# A nanobody interface with a bacterial DUF4304 protein

The starting design is a 113-residue nanobody (VHH) that lies across strands and neighbouring loops of a bacterial DUF4304 domain-containing protein. Every structure and outcome here is computed, and none comes from measurement.

Target sequence: MSAKGRELIDSALVPTHVKRPPKKPRFNYIVGFETRWHGGFFYFVAKYASPGPHASSPFFAQPFARFAYQGDGRFRLAYMRHTGQWWEIRSGIDMNEALEIVRQGGLFSP

Starting design: DVQLVESGGGLVQPGGSLRLSCAASESIGEFISMAWYRQGPGEQRELVAVIDFDRTTNYADSVKGRFTISRDNAKNMVYLLMSNLRPEDTAVYYCNRALGGPWGQGTQVTVSS

Predicted starting complex, target first:
Amino acid sequence: MSAKGRELIDSALVPTHVKRPPKKPRFNYIVGFETRWHGGFFYFVAKYASPGPHASSPFFAQPFARFAYQGDGRFRLAYMRHTGQWWEIRSGIDMNEALEIVRQGGLFSP
Amino acid sequence: DVQLVESGGGLVQPGGSLRLSCAASESIGEFISMAWYRQGPGEQRELVAVIDFDRTTNYADSVKGRFTISRDNAKNMVYLLMSNLRPEDTAVYYCNRALGGPWGQGTQVTVSS
């Protein structure tokens, strides 16, 4: 799981979403991605920088895709709605199919 | 929309401590990262502390080791414990989702001898 998640981050998520930092940023912007386990679920998480008057600001993380193992090599896949609620949109799919759905973006865009 | 109400600010001497509270009007969602921001006179609002959905915390370098953010999802509360306060910590402090949203009135912290 973690190795395939790292591969998706490096091959697709970073190139798509991580750009040169703005010279005078006005809005939060993505600086990277990571994976996290929490409560028996596997998450893809976007890392953001927050603009401010100082050169050094904390980064923060926000999950945007959630995988739940169903057994037999199958997963449930959920995205986060703007309300902060997870909605499962696929079940019974294998890991490669779930990763490809996240790669395609759409509802799973950070 | 969730309303956020900040409290606990006040006037303290350098080296003092304060505990800020942030009460949400309804559940914010346990997977939403929450943060404290501050805005000093004539300055841009800045992120000072963040707590992620899995309780991972991060701090601006200027407050690291002195401030502690925490959250109580059952009570819809976010806290900021501030210790060893300095005059440069003087600001209006705001609670919000880390990605932003509607801002409350904030709570004034003034550090002065």

Numbering runs sequentially along each chain and follows no antibody scheme. In the binder's CDR1, F31 rests against target Y43, M80 and W86. In CDR2, F53 sits among target R36, H38, Y43, V45 and P63, while binder D52 and D54 form salt bridges with target R36. Binder L47, V50, A98 and L99 gather around target F60, and framework residues reach the target loop carrying P53, H54 and S56. This design is the current lead at the outset.

## The CDR loops against the target strands

Trial 1 combines the binder replacements I32F, F53S and D54T, and is predicted to be strongly deleterious. The variant has no dependable binding pose. In the lead, I32 touches target G84, F53 covers the patch around target Y43, and D54 pairs with target R36. Losing both a ring and a charge is a plausible cause, but the replacements cannot be judged separately.

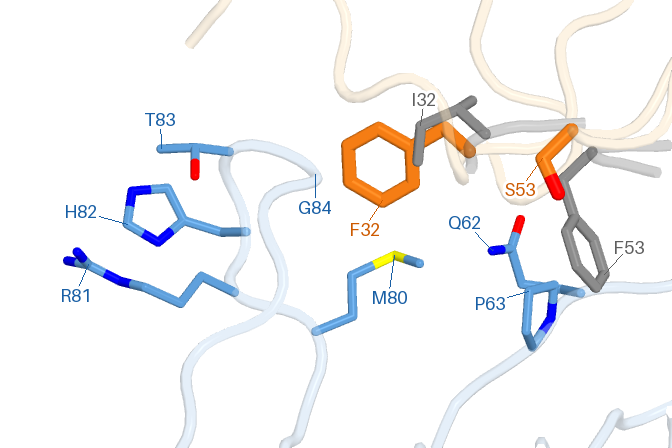
I32F and F53S near target P63, M80 and G84, with old side chains gray, new ones orange and target residues blue. Each close-up shows one of several predicted models, with close polar atoms joined by dashes; the text counts only contacts that most of the models share.

Trial 2, L99Y, underperforms in silico by a wide margin. Binder L99 lies against target Y48, F60 and Q62, with a backbone hydrogen bond to target N28. With tyrosine the complex is no longer reliably placed, which suggests that a large, rigid ring fits poorly here.

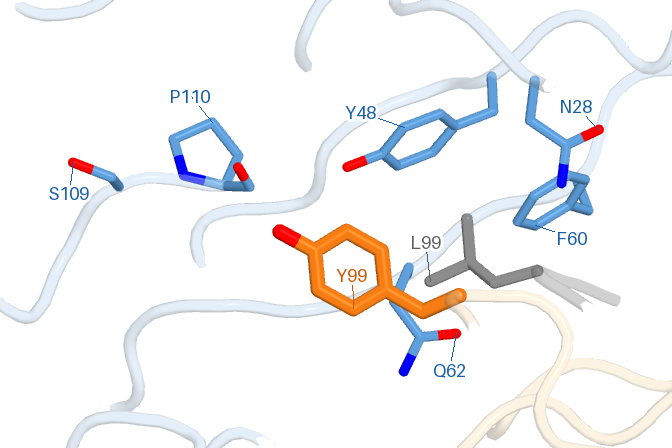
L99Y beside target N28, Y48, F60 and Q62.

Trial 3 makes F53E, and the predicted effect is strongly negative. No trustworthy pose emerges. Although target R36 offers a nearby positive charge, glutamate probably cannot replace the broad nonpolar face that phenylalanine presents to target Y43, V45 and P63.

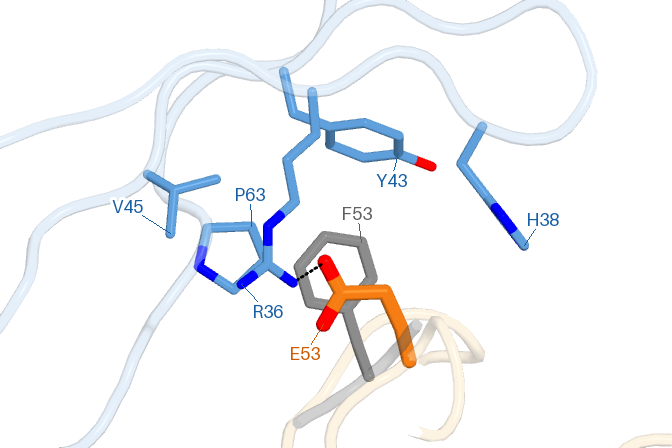
F53E among target R36, H38, Y43, V45 and P63.

Trial 4, with F31I, D52V and Y59A, is far inferior by the score. Its placement is uncertain. The binder gives up the ring beside target W86 and the carboxylate that engages target R36 and the A61 backbone. Binder Y59 only grazes target P58, so the other replacements are likelier causes, though neither is isolated.

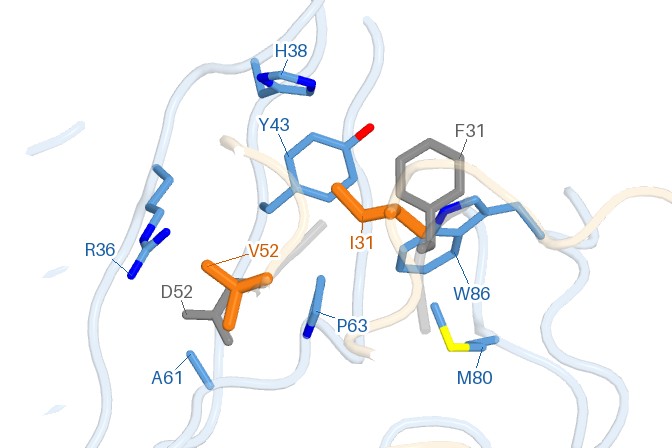
F31I and D52V with target R36, Y43, A61 and W86.

Trial 5, F53W, is expected to enhance affinity. The indole keeps the phenylalanine's neighbours and also reaches target A61, so broader aromatic coverage may explain the gain. Elsewhere, binder S33 adds a hydrogen bond to target Q62, and D52 meets target F60. Binder D52 loses its salt bridge, however, and D54 leaves target H38. This variant becomes the current lead.

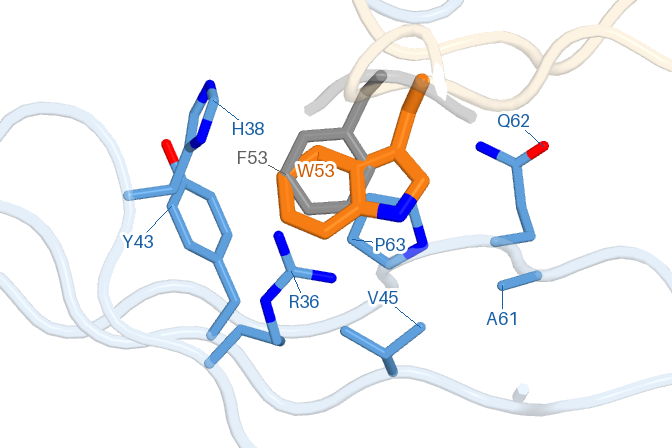
F53W among target R36, Y43, V45, A61 and P63.

Trial 6 introduces F31V and underperforms the new lead in silico. Valine still touches target Y43, P63 and W86, but loses target M80 and the backbone hydrogen bond to target Q62. Binder I32 picks up M80, while S33 loses its new bond to Q62. The smaller side chain appears to fill this hydrophobic patch less well.

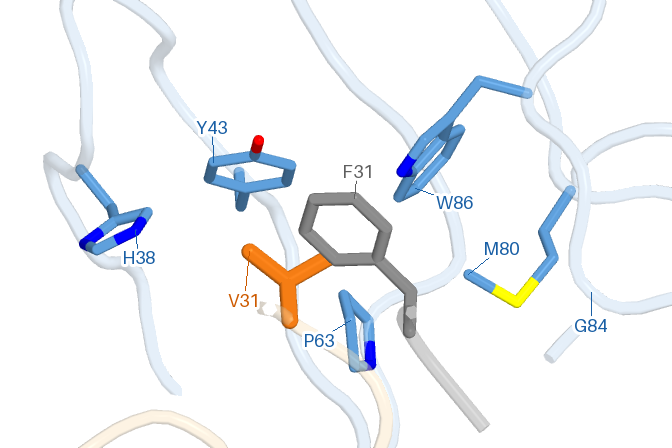
F31V beside target Y43, P63, M80 and W86.

## Around target R36, N28 and F60

Trial 7 brings together D54Y, Y59H and A98K, and is expected to reduce affinity. Binder Y54 trades the salt bridge with target R36 for a hydrogen bond to target E34 and contact with E34, R36 and A61. Binder K98 adds hydrogen bonds to target N28 and S50, while H59 makes no lasting contact. The lost charge pair may outweigh these additions, but the combination leaves the cause open.

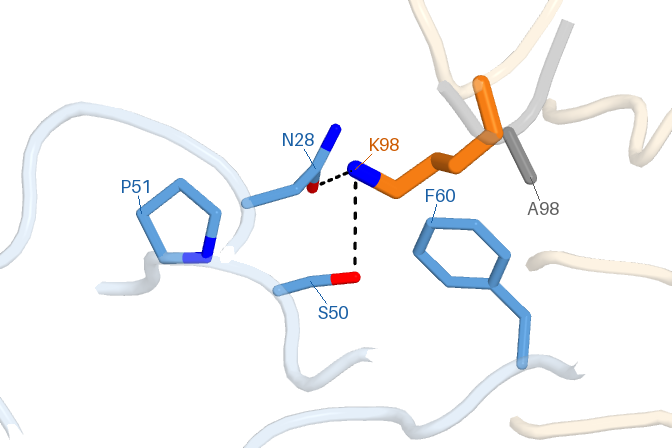
A98K with target N28, S50, P51 and F60.

Trial 8 combines I32F, W53F and L99S, and greatly outperforms the current lead in silico. Binder F32 extends from target G84 to T83. Binder S99 gives up target Y48 and Q62, stays against F60 and makes a backbone hydrogen bond to target N28. The restored F53 no longer reaches target A61, and binder S33 loses its hydrogen bonding to target Q62.

Since position 53 simply reverts, the advance over the start lies with I32F, L99S or both. Wider coverage by F32 and less crowding at position 99 are both plausible reasons. The result also hints that I32F is not the main problem in trial 1. This variant becomes the current lead, carrying F32, F53 and S99 forward.

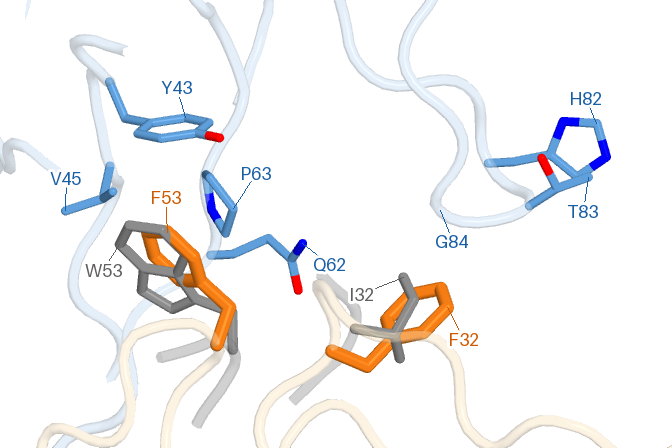
W53F and I32F with target Y43, V45, P63, T83 and G84.

Trial 9, A98G, is predicted to be highly deleterious. Alanine sits against target F60, whereas glycine only brushes F60 and N28, and binder F32 also loses target T83. Removing the methyl group probably costs a close fit and may make CDR3 more flexible.

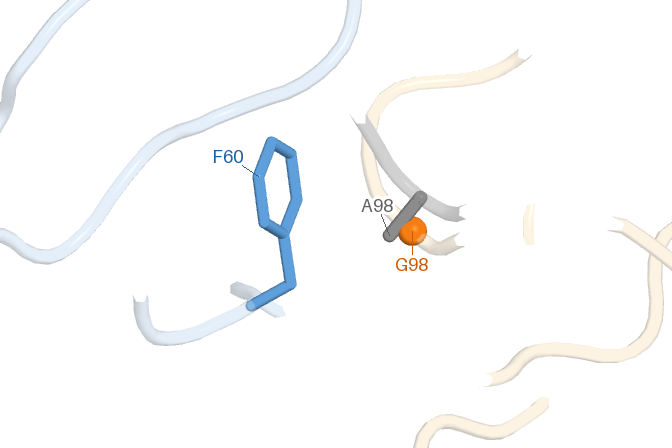
A98G next to target F60.

## The target segment from P58 to A61

In trial 10, V50P, D52E and N58V together are far inferior by the score. Binder P50 and E52 retain their predecessors' contacts. Binder V58 stays against target P58 but loses the hydrogen bond to the target F59 backbone, and binder S33 parts from target F60. These modest changes do not clearly explain so large a drop, and strain from proline in a strand may contribute.

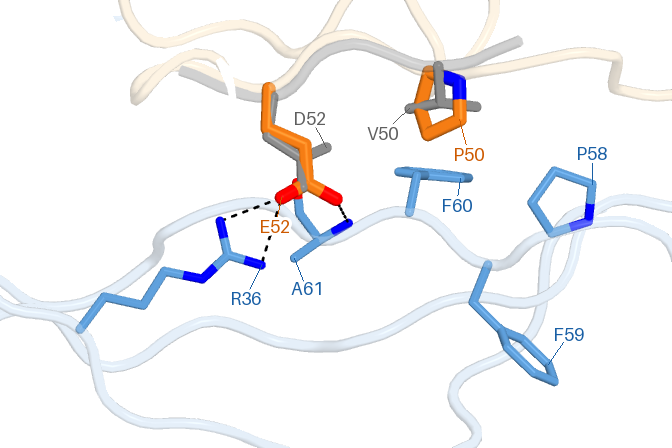
D52E and V50P with target R36, P58, F60 and A61.

Trial 11 makes S33G, N58K and A98R, with a strongly negative predicted effect. The binder finds no well-defined position. In the lead, S33 and N58 hydrogen-bond to the target backbone at A61 and F59, and A98 meets target F60. Removing those short polar groups while adding long cationic side chains could disrupt the fit along the whole segment.

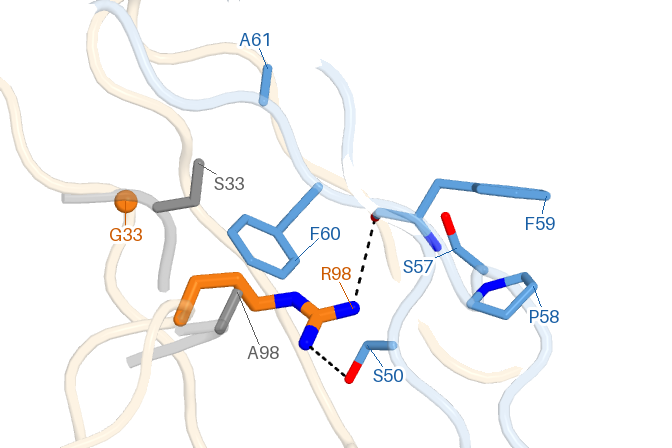
A98R and S33G near target S50, F59, F60 and A61.

Trial 12, with T57I, A98R and S99R, is expected to reduce affinity sharply. The pose is too uncertain to assign new contacts. Binder T57 has no stable partner in the lead, whereas A98 and S99 both adjoin target F60. Adjacent arginines may be too bulky there, although an effect of T57I cannot be excluded.

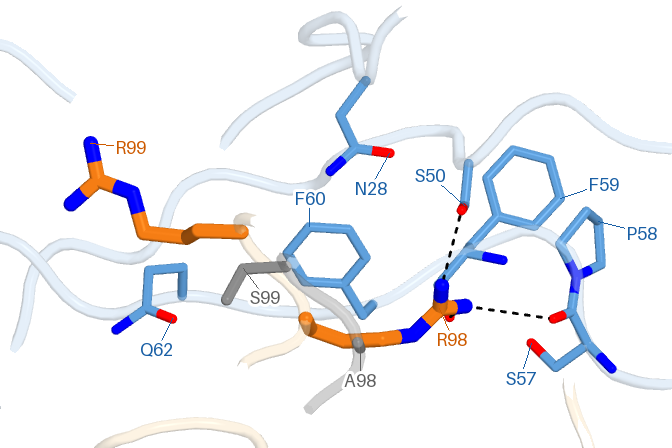
S99R and A98R near target N28, S50, F60 and Q62.

## The strand face around target Y43 and R36

Trial 13 combines F31L, F53W and A98V, and underperforms heavily in silico. No reliable complex results. Tryptophan at position 53 is favored in trial 5, so suspicion falls on losing the F31 ring beside target W86 or adding a branched side chain beside target F60. Tryptophan might also behave differently in this lead.

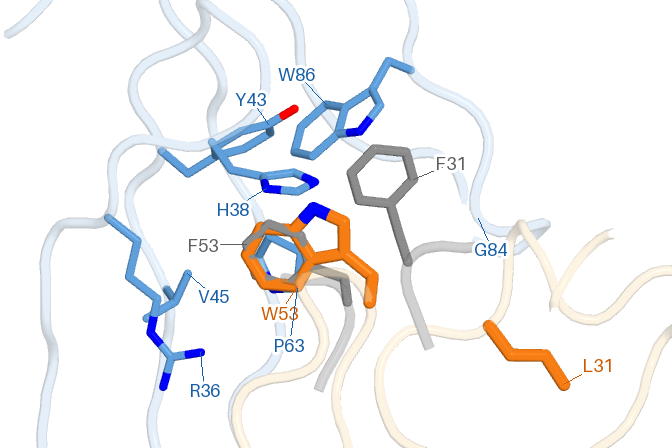
F53W and F31L, laid onto the earlier design's pose, with target R36, Y43, P63 and W86.

For trial 14, F53H, the predicted effect is large and negative. The contacts of F53 with target Y43, V45 and P63 give way to an unresolved pose. Histidine is aromatic but smaller and more polar, so this site seems to need hydrophobic surface as well as a ring.

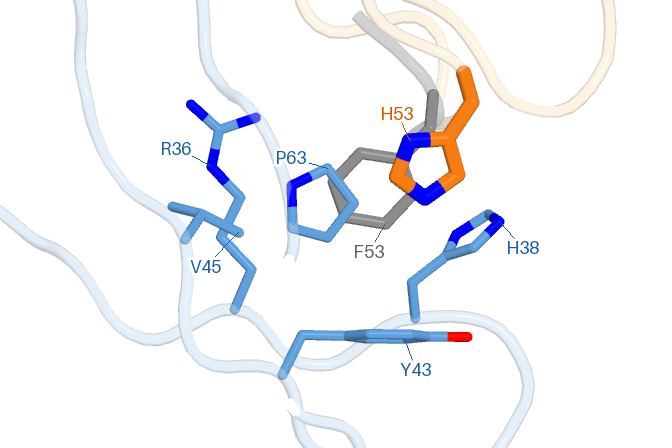
F53H, laid onto the earlier design's pose, among target R36, H38, Y43, V45 and P63.

Trial 15, D52F, is predicted to be severely deleterious. In the lead, binder D52 forms a salt bridge with target R36 and a hydrogen bond to the target A61 backbone. A phenyl ring can supply neither and needs more room, which may be why the variant cannot be placed with confidence.

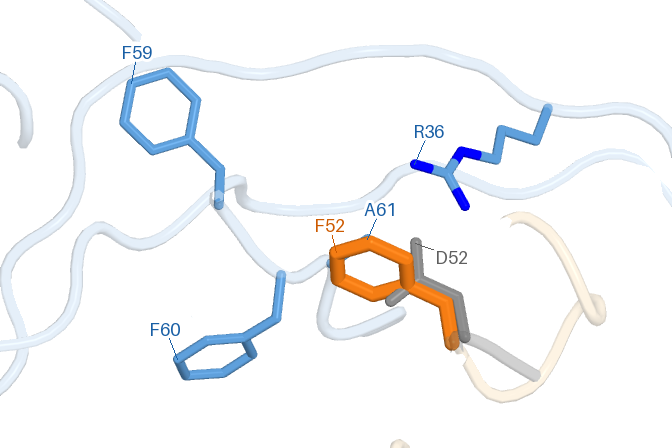
D52F, laid onto the earlier design's pose, beside target R36, F59, F60 and A61.

Trial 16 introduces F31D, V50P and F53Y, and is much inferior by the score. Its binding geometry is unsettled. A charge replaces the ring against target M80 and W86, proline replaces the valine beside target F60, and the ring facing target V45 gains a hydroxyl. Any of these could be responsible.

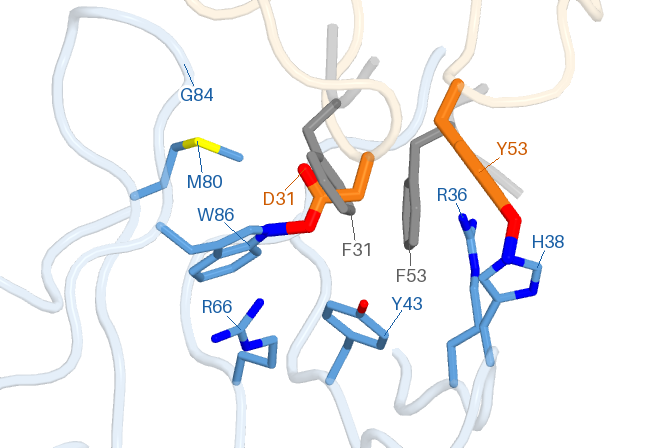
F31D and F53Y with target R36, H38, Y43, M80 and W86.

Trial 17, with S33E, V50L and F53W, is expected to reduce affinity greatly. No convincing arrangement appears. Binder S33 and V50 both lie against target F60 in the lead, so larger side chains may crowd it, and glutamate lacks serine's hydroxyl for bonding to the target A61 backbone. The part played by F53W is not isolated.

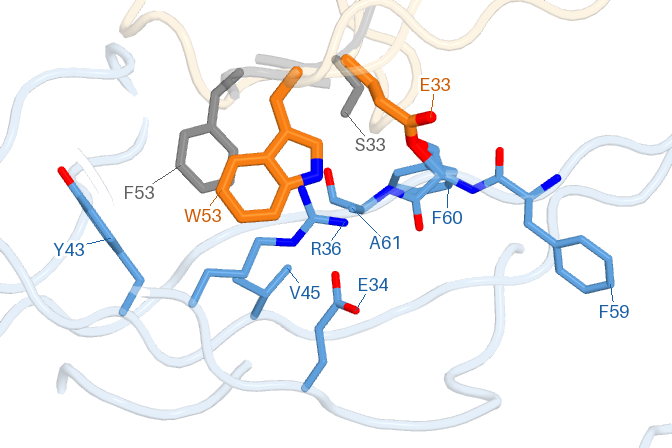
F53W and S33E with target R36, Y43, V45, F60 and A61.

## The interface as a whole

The best design overall comes from trial 8 and differs from the start by I32F and L99S. It is far superior to the start by the score, and its interface is predicted with confidence.

Final design: DVQLVESGGGLVQPGGSLRLSCAASESIGEFFSMAWYRQGPGEQRELVAVIDFDRTTNYADSVKGRFTISRDNAKNMVYLLMSNLRPEDTAVYYCNRASGGPWGQGTQVTVSS

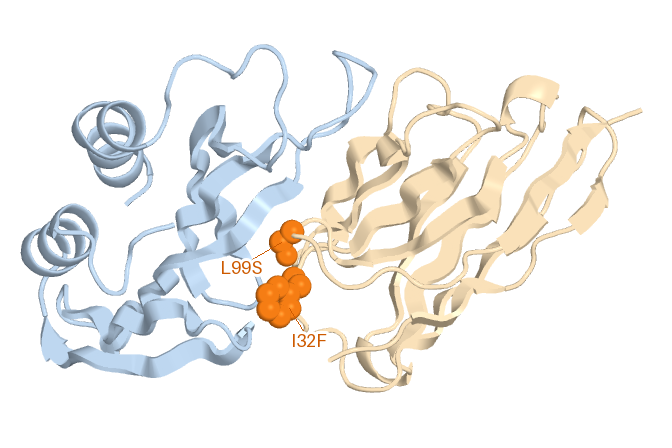
The final complex, with the target pale blue, the binder pale orange and the side chains from I32F and L99S as orange spheres.

The predictions favor hydrophobic aromatic side chains against the target strands. Binder F31 covers target Y43, P63, M80 and W86, where valine does less well. At binder position 53, phenylalanine serves in the best design and tryptophan improves the starting one, while glutamate and histidine are strongly disfavored.

Beside these rings, the favored design keeps binder D52 and D54 paired with target R36, and S33 and N58 bonded to the target backbone. Of these positions only 52 is tested alone, and phenylalanine there is very costly. The framework contacts remain untested.

Around target F60, the predictions favor small side chains: alanine at binder position 98, and serine at 99 in combination with F32 against target T83 and G84. They argue against glycine at 98 and tyrosine at 99. Less directly, because the evidence comes from combined replacements, they also discourage long cationic side chains at either position and proline at binder position 50.